Researcher: This site on bacterial Ribonuclease 3 is largely helical, with hydrophobic side chains lying among charged and polar ones. How does a nanobody cover the greasy parts without stranding polar groups away from water?

The target sequence is: MPGKNRALLHMLSQLRIKMGDIEHISIALTHPSYYVDDRVKARLNQRLEFLGDAVIDLTISEYLFRHYPEADEGTLTILKSNIVSKTKLARCGRKIGLEGTIRVGKSVRSKGGINDRIIAQIFESLTGAIFLSYGLGKASDYVLYSLKDEIAQVRNKCLAELEPRGTLQMLVERKYGEKPKYITVKTDDNMFISEVFVADRCMGKARGNSKKEAEKLAAKGALTKLSYEGL

The starting nanobody is: ELQLVESGGGLVQAGGSLTVSCAASGFTLLPFAIGWSRQAPGKERELVAAIIFHVIINYADTVKGRFTISRDNAKNTLYLQMNSLKPEDTAMYYCAKIDLTKGILFDYWGQGTQVTVSG

Modeller: Every structure and effect on binding here is a model's prediction, with no assay behind it. Numbering runs sequentially along each chain rather than by an antibody scheme, and residues are the binder's unless I assign them to the target.

Researcher: True or false: compared with the start, Y59K changes predicted binding very little.

Modeller: False; predicted binding deteriorates sharply. Y59 in CDR2 only grazes target Q14 and L15, and the lysine candidate cannot be placed reliably. Such slight contacts don't explain the loss. The start remains the incumbent, our best design so far.

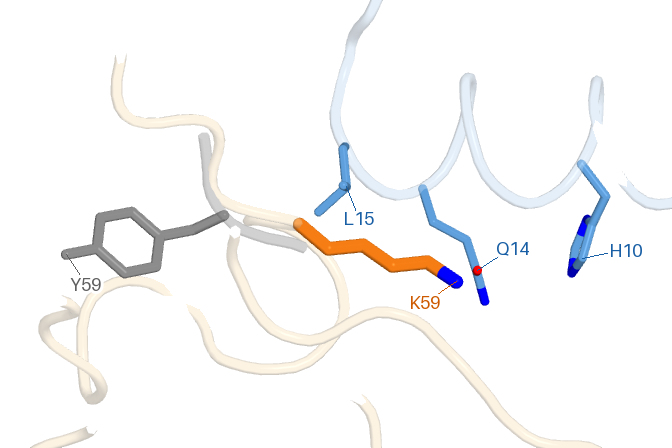
Y59K laid onto the earlier design's pose near target H10, Q14 and L15, with the old side chain gray, the new orange and target residues blue. The close-ups each come from a single predicted structure, whose polar contacts are dashed; the text counts only contacts that most of the models share.

Researcher: Up, down or flat: how does F53M/G103I affect binding?

Modeller: Up, in the prediction, so both changes carry forward. In CDR2, M53 keeps the phenylalanine's contacts with target L126 and I130 but loses target I25 and Y142. In CDR3, G103 hardly reaches target L8, whereas isoleucine meets target L8, L9 and I22. Added hydrophobic contact may help, but this candidate cannot separate the two changes.

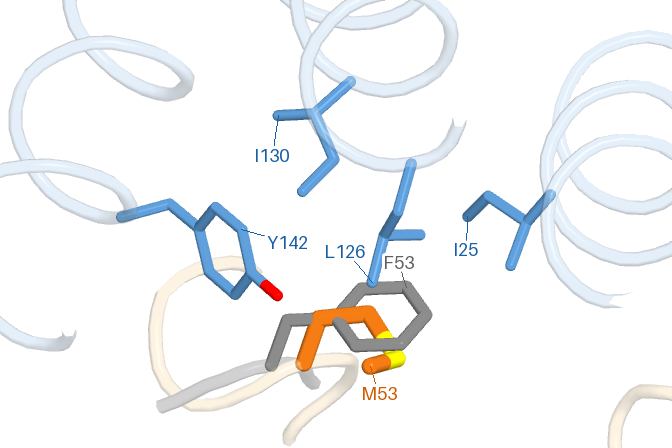
F53M beside target I25, L126, I130 and Y142.

Researcher: In your opinion, does T101A push affinity up or down?

Modeller: Up, as modelled, making a new incumbent. This CDR3 residue keeps its contact with target L29 and its backbone hydrogen bond to target R103. As alanine it also rests against that arginine and adds a backbone bond to target S26, while L105 gains target M11. Perhaps shedding the hydroxyl helps the loop settle.

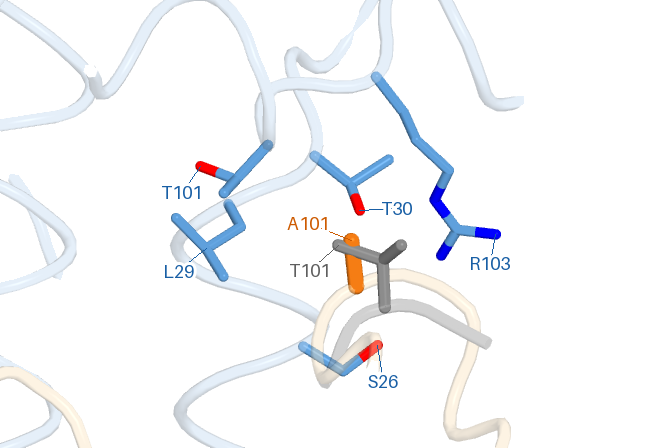
Binder T101A beside target S26, L29 and R103.

Researcher: True or false: against that incumbent, F32L makes little difference.

Modeller: False; computed binding improves, and the change is kept. F32 in CDR1 touches target T101, while leucine also reaches target G97 and L98, suggesting it fits that spot better than a flat ring. H54 also gains a hydrogen bond to target Y145.

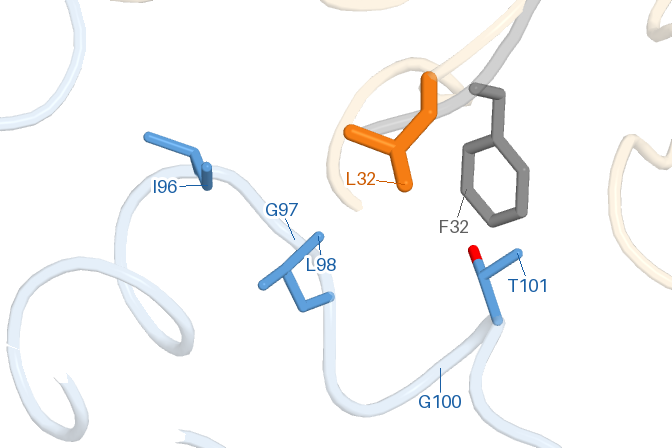
F32L beside target G97, L98 and T101.

Researcher: Is binding up, down or flat with N58S?

Modeller: Flat, by prediction, so N58 stays. This CDR2 asparagine hydrogen-bonds to the backbone of target L15 and touches target I17. Serine lacks the bond but touches both residues, so the bond seems dispensable.

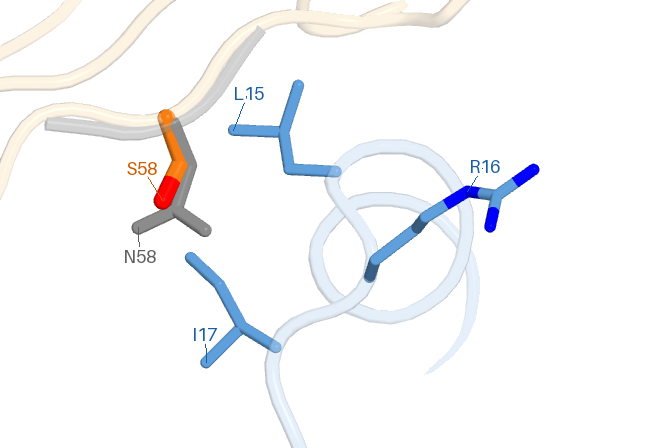
N58S beside target L15, R16 and I17.

Researcher: Which way does M53F push affinity?

Modeller: Neither way, the predictions suggest, and M53 stays. Methionine here contacts target L126, I130 and Y142. The ring adds target I25 and L29, but V55 loses a backbone bond to target K138. The tie hints that G103I drove the earlier paired gain.

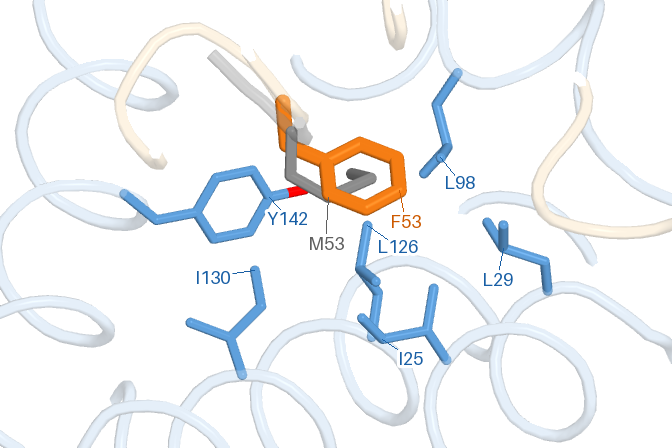
M53F among target I25, L29, L126, I130 and Y142.

Researcher: True or false: A101N leaves binding much as it is.

Modeller: False; modelled binding deteriorates, and A101 stays. Asparagine keeps alanine's packing and hydrogen-bonds to target S26, T30 and R103 and the backbone of target T101, while L32 loses target G97. Those bonds may not repay the cost of stripping water from an amide.

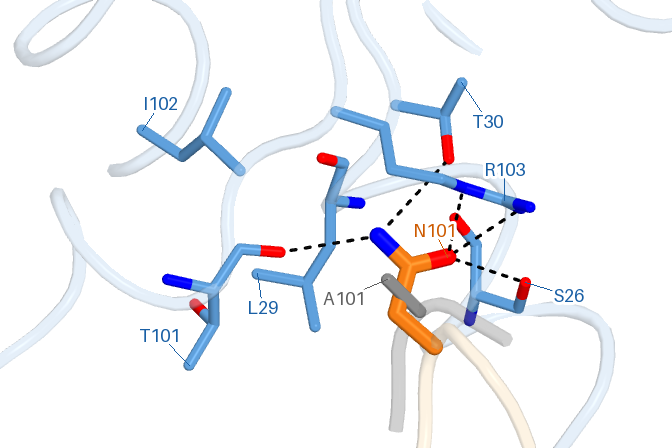
A101N beside target S26, T30, T101 and R103.

Researcher: Up, down or flat for A50P?

Modeller: Down, steeply, in the prediction, so the incumbent holds. A50 in CDR2 only brushes target L15. Proline makes fuller contact, but H54 loses its hydrogen bonds to target I96 and Y145. Proline restricts the backbone and lacks an amide hydrogen, so it may distort CDR2.

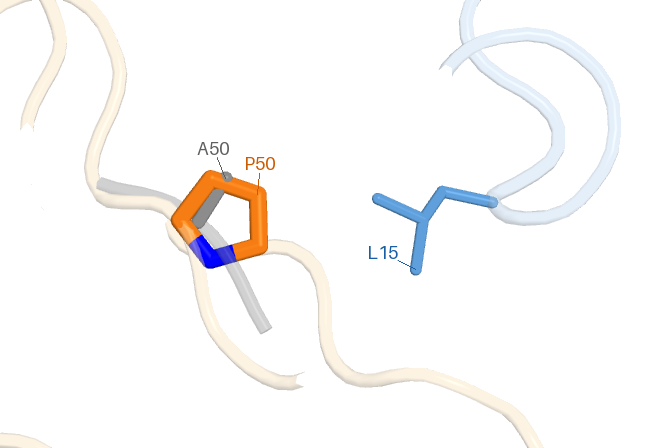
A50P beside target L15.

Researcher: I'd welcome your view on whether A101L raises or lowers affinity.

Modeller: Neither, it seems; predicted affinity is about level, and alanine remains. Leucine still lies against target L29 and R103 but lacks alanine's backbone bonds, while L100 picks up one to target S26. Since threonine and asparagine both trail alanine, polarity probably matters more here than size.

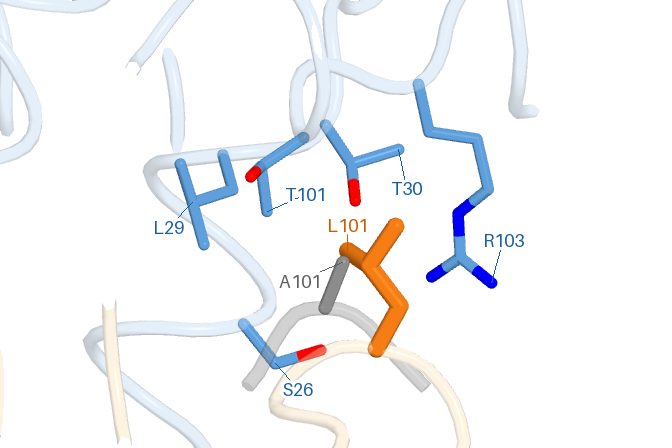
A101L beside target S26, L29 and R103.

Researcher: True or false: D107E changes binding very little.

Modeller: True, as computed, so D107 stays. Neither acid makes lasting contact with the target from this CDR3 position, and the charge is unchanged.

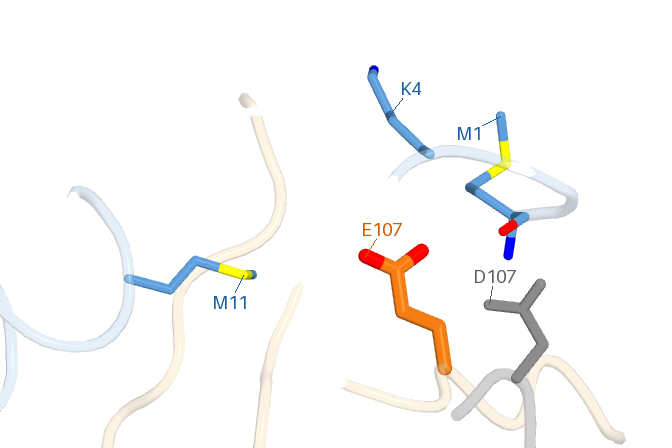
D107E with target M1, K4 and M11.

Researcher: Does V55Y send binding up or down, or leave it flat?

Modeller: Far down, by prediction, and it is dropped. V55 in CDR2 nestles against target Y142 and Y145 and makes a backbone bond to target K138. Tyrosine trades all that for contact with target D141, and H54 loses its bond to target Y145. The ring is probably too bulky.

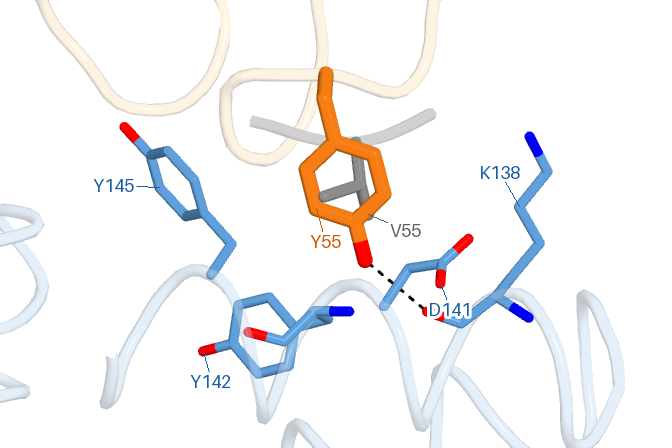
V55Y beside target K138, D141, Y142 and Y145.

Researcher: Would you expect H54V to push affinity up or down?

Modeller: Down, as modelled, so H54 stays. This CDR2 histidine touches target I96 and Y145, hydrogen-bonding to the former's backbone and to the tyrosine. Valine lies against target Y142 and Y145 without either bond, and M53 loses target Y142. A branched, nonpolar side chain may suit this partly polar spot poorly.

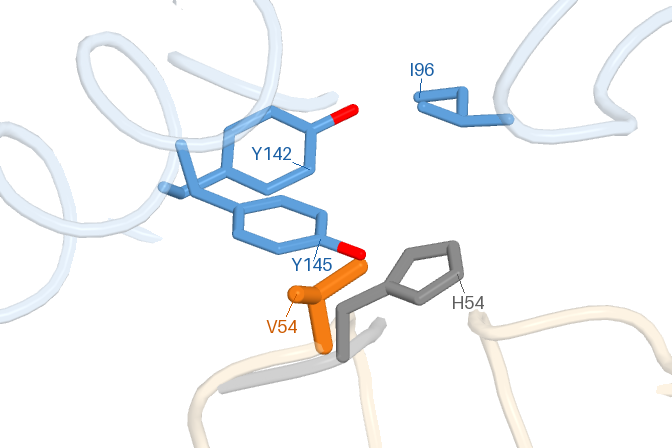
H54V beside target I96, Y142 and Y145.

Researcher: True or false: I98L hardly alters binding.

Modeller: False; predicted binding improves, and this candidate becomes the incumbent. I98 in CDR3 merely skims target L8 and L12, whereas leucine settles against target I22, and M53 gains target I25. Moving the branch point apparently improves the fit with little change in hydrophobicity.

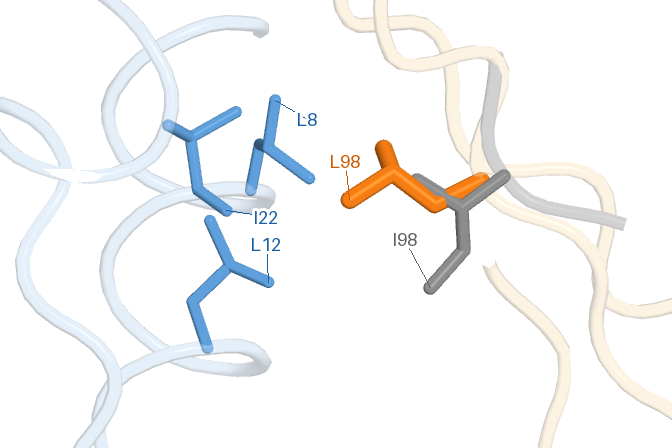
Binder I98L beside target L8, L12 and I22.

Researcher: Up, down or flat with I56W/L98I?

Modeller: Down, by a large predicted margin, and neither change is kept. In the incumbent, I56 in CDR2 contacts target I130, Y134 and K138, and L98 contacts target I22. The candidate has no dependable bound structure. Earlier designs dock with I98, so I suspect crowding by tryptophan, though that change isn't isolated.

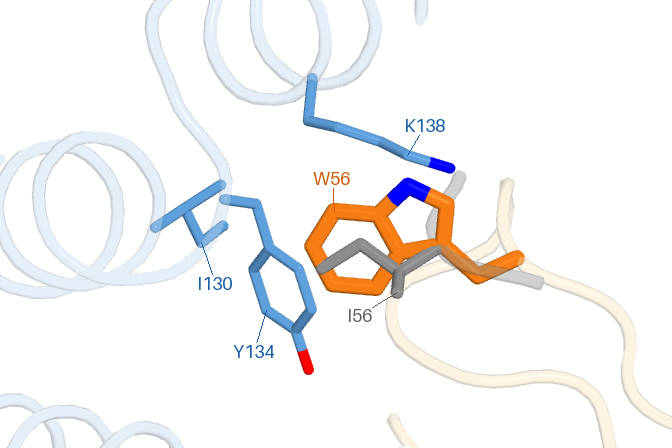
I56W beside target I130, Y134 and K138.

Researcher: What is your opinion of H54N: higher affinity or lower?

Modeller: Neither, it seems from the modelling, and histidine remains. Asparagine touches target Y145 but makes neither of histidine's hydrogen bonds. Losing those bonds therefore cannot alone explain valine's result; polarity or shape may matter more.

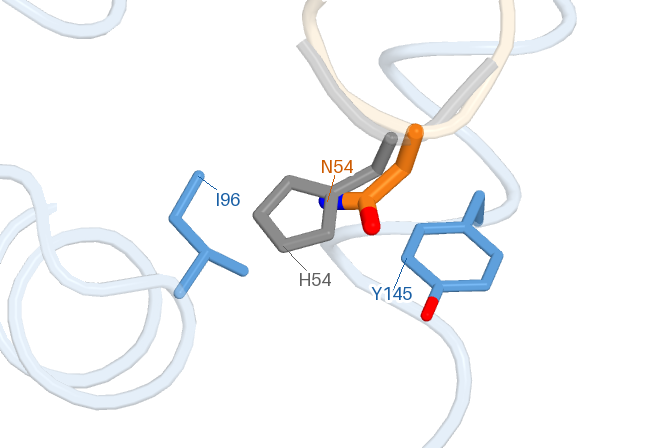
H54N beside target I96 and Y145.

Researcher: True or false: I103R has little effect on binding.

Modeller: False; computed binding deteriorates, so I103 stays. Isoleucine contacts target M19, I22, E23 and S26. Arginine forms a salt bridge with target E23, but gives up target M19 and approaches the positive charge of target K41, while L98 loses target I22. Repulsion and lost packing plausibly outweigh the bridge.

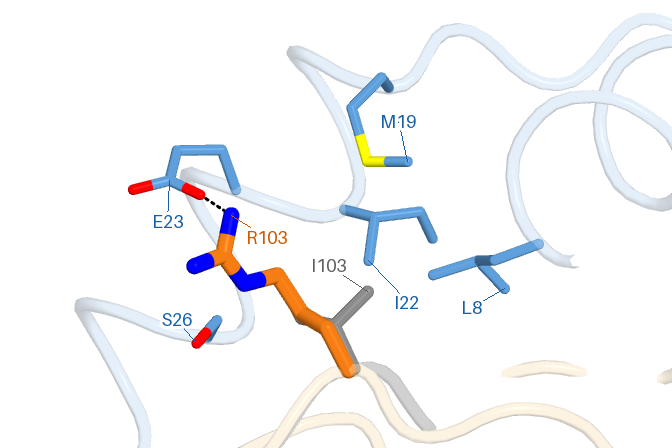
I103R beside target M19, I22, E23 and S26.

Researcher: Up, down or flat: what does N58I do?

Modeller: Down, heavily, in the prediction, and N58 is retained. Isoleucine still touches target L15 and I17 but loses the bond to the target's backbone. Serine does without that bond too, so a branched hydrophobic group may instead shift the binder. Consistent with that, M53, H54 and L98 lose target I25, I96 and I22 respectively, while new contacts appear elsewhere.

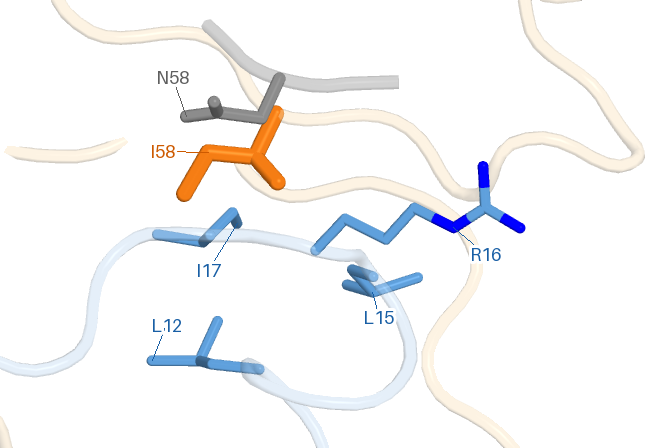
N58I beside target L12, L15, R16 and I17.

Researcher: Which design comes out best overall?

Modeller: The one carrying F32L/F53M/I98L/T101A/G103I. It is predicted to bind far better than the start, with a confidently modelled interface.

Its sequence is: ELQLVESGGGLVQAGGSLTVSCAASGFTLLPLAIGWSRQAPGKERELVAAIIMHVIINYADTVKGRFTISRDNAKNTLYLQMNSLKPEDTAMYYCAKLDLAKIILFDYWGQGTQVTVSG

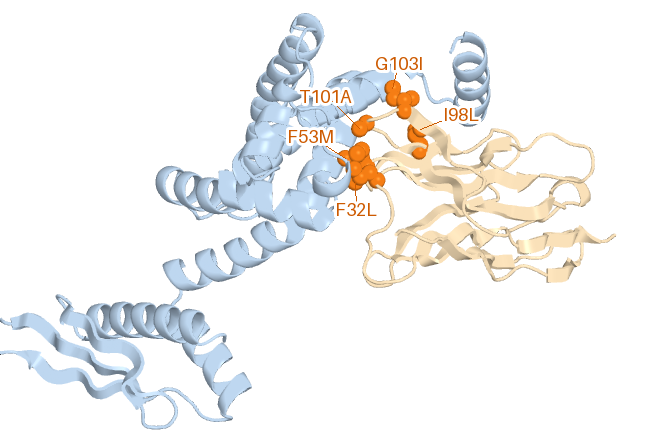
The final complex, target pale blue and binder pale orange, with side chains that differ from the start as orange spheres.

Researcher: So what does this target want from a binder?

Modeller: The predictions favor well-fitted aliphatic side chains: L32 against target L98 and T101, binder L98 and I103 around target I22, and alanine or leucine at binder position 101 against target L29. In CDR2, they favor methionine or phenylalanine at 53 against target L126 and I130, with compact V55 and I56 beside the target's tyrosines. Two positions there seem to prefer polar residues: histidine or asparagine at 54, and asparagine or serine at 58.

They disfavor proline at 50, lysine at 59, branched hydrophobic residues at 54 and 58, and a large ring at 55 or probably 56. They also warn against asparagine at 101 and arginine at 103, where extra hydrogen bonds or a salt bridge come with weaker predicted binding than simple nonpolar contact gives.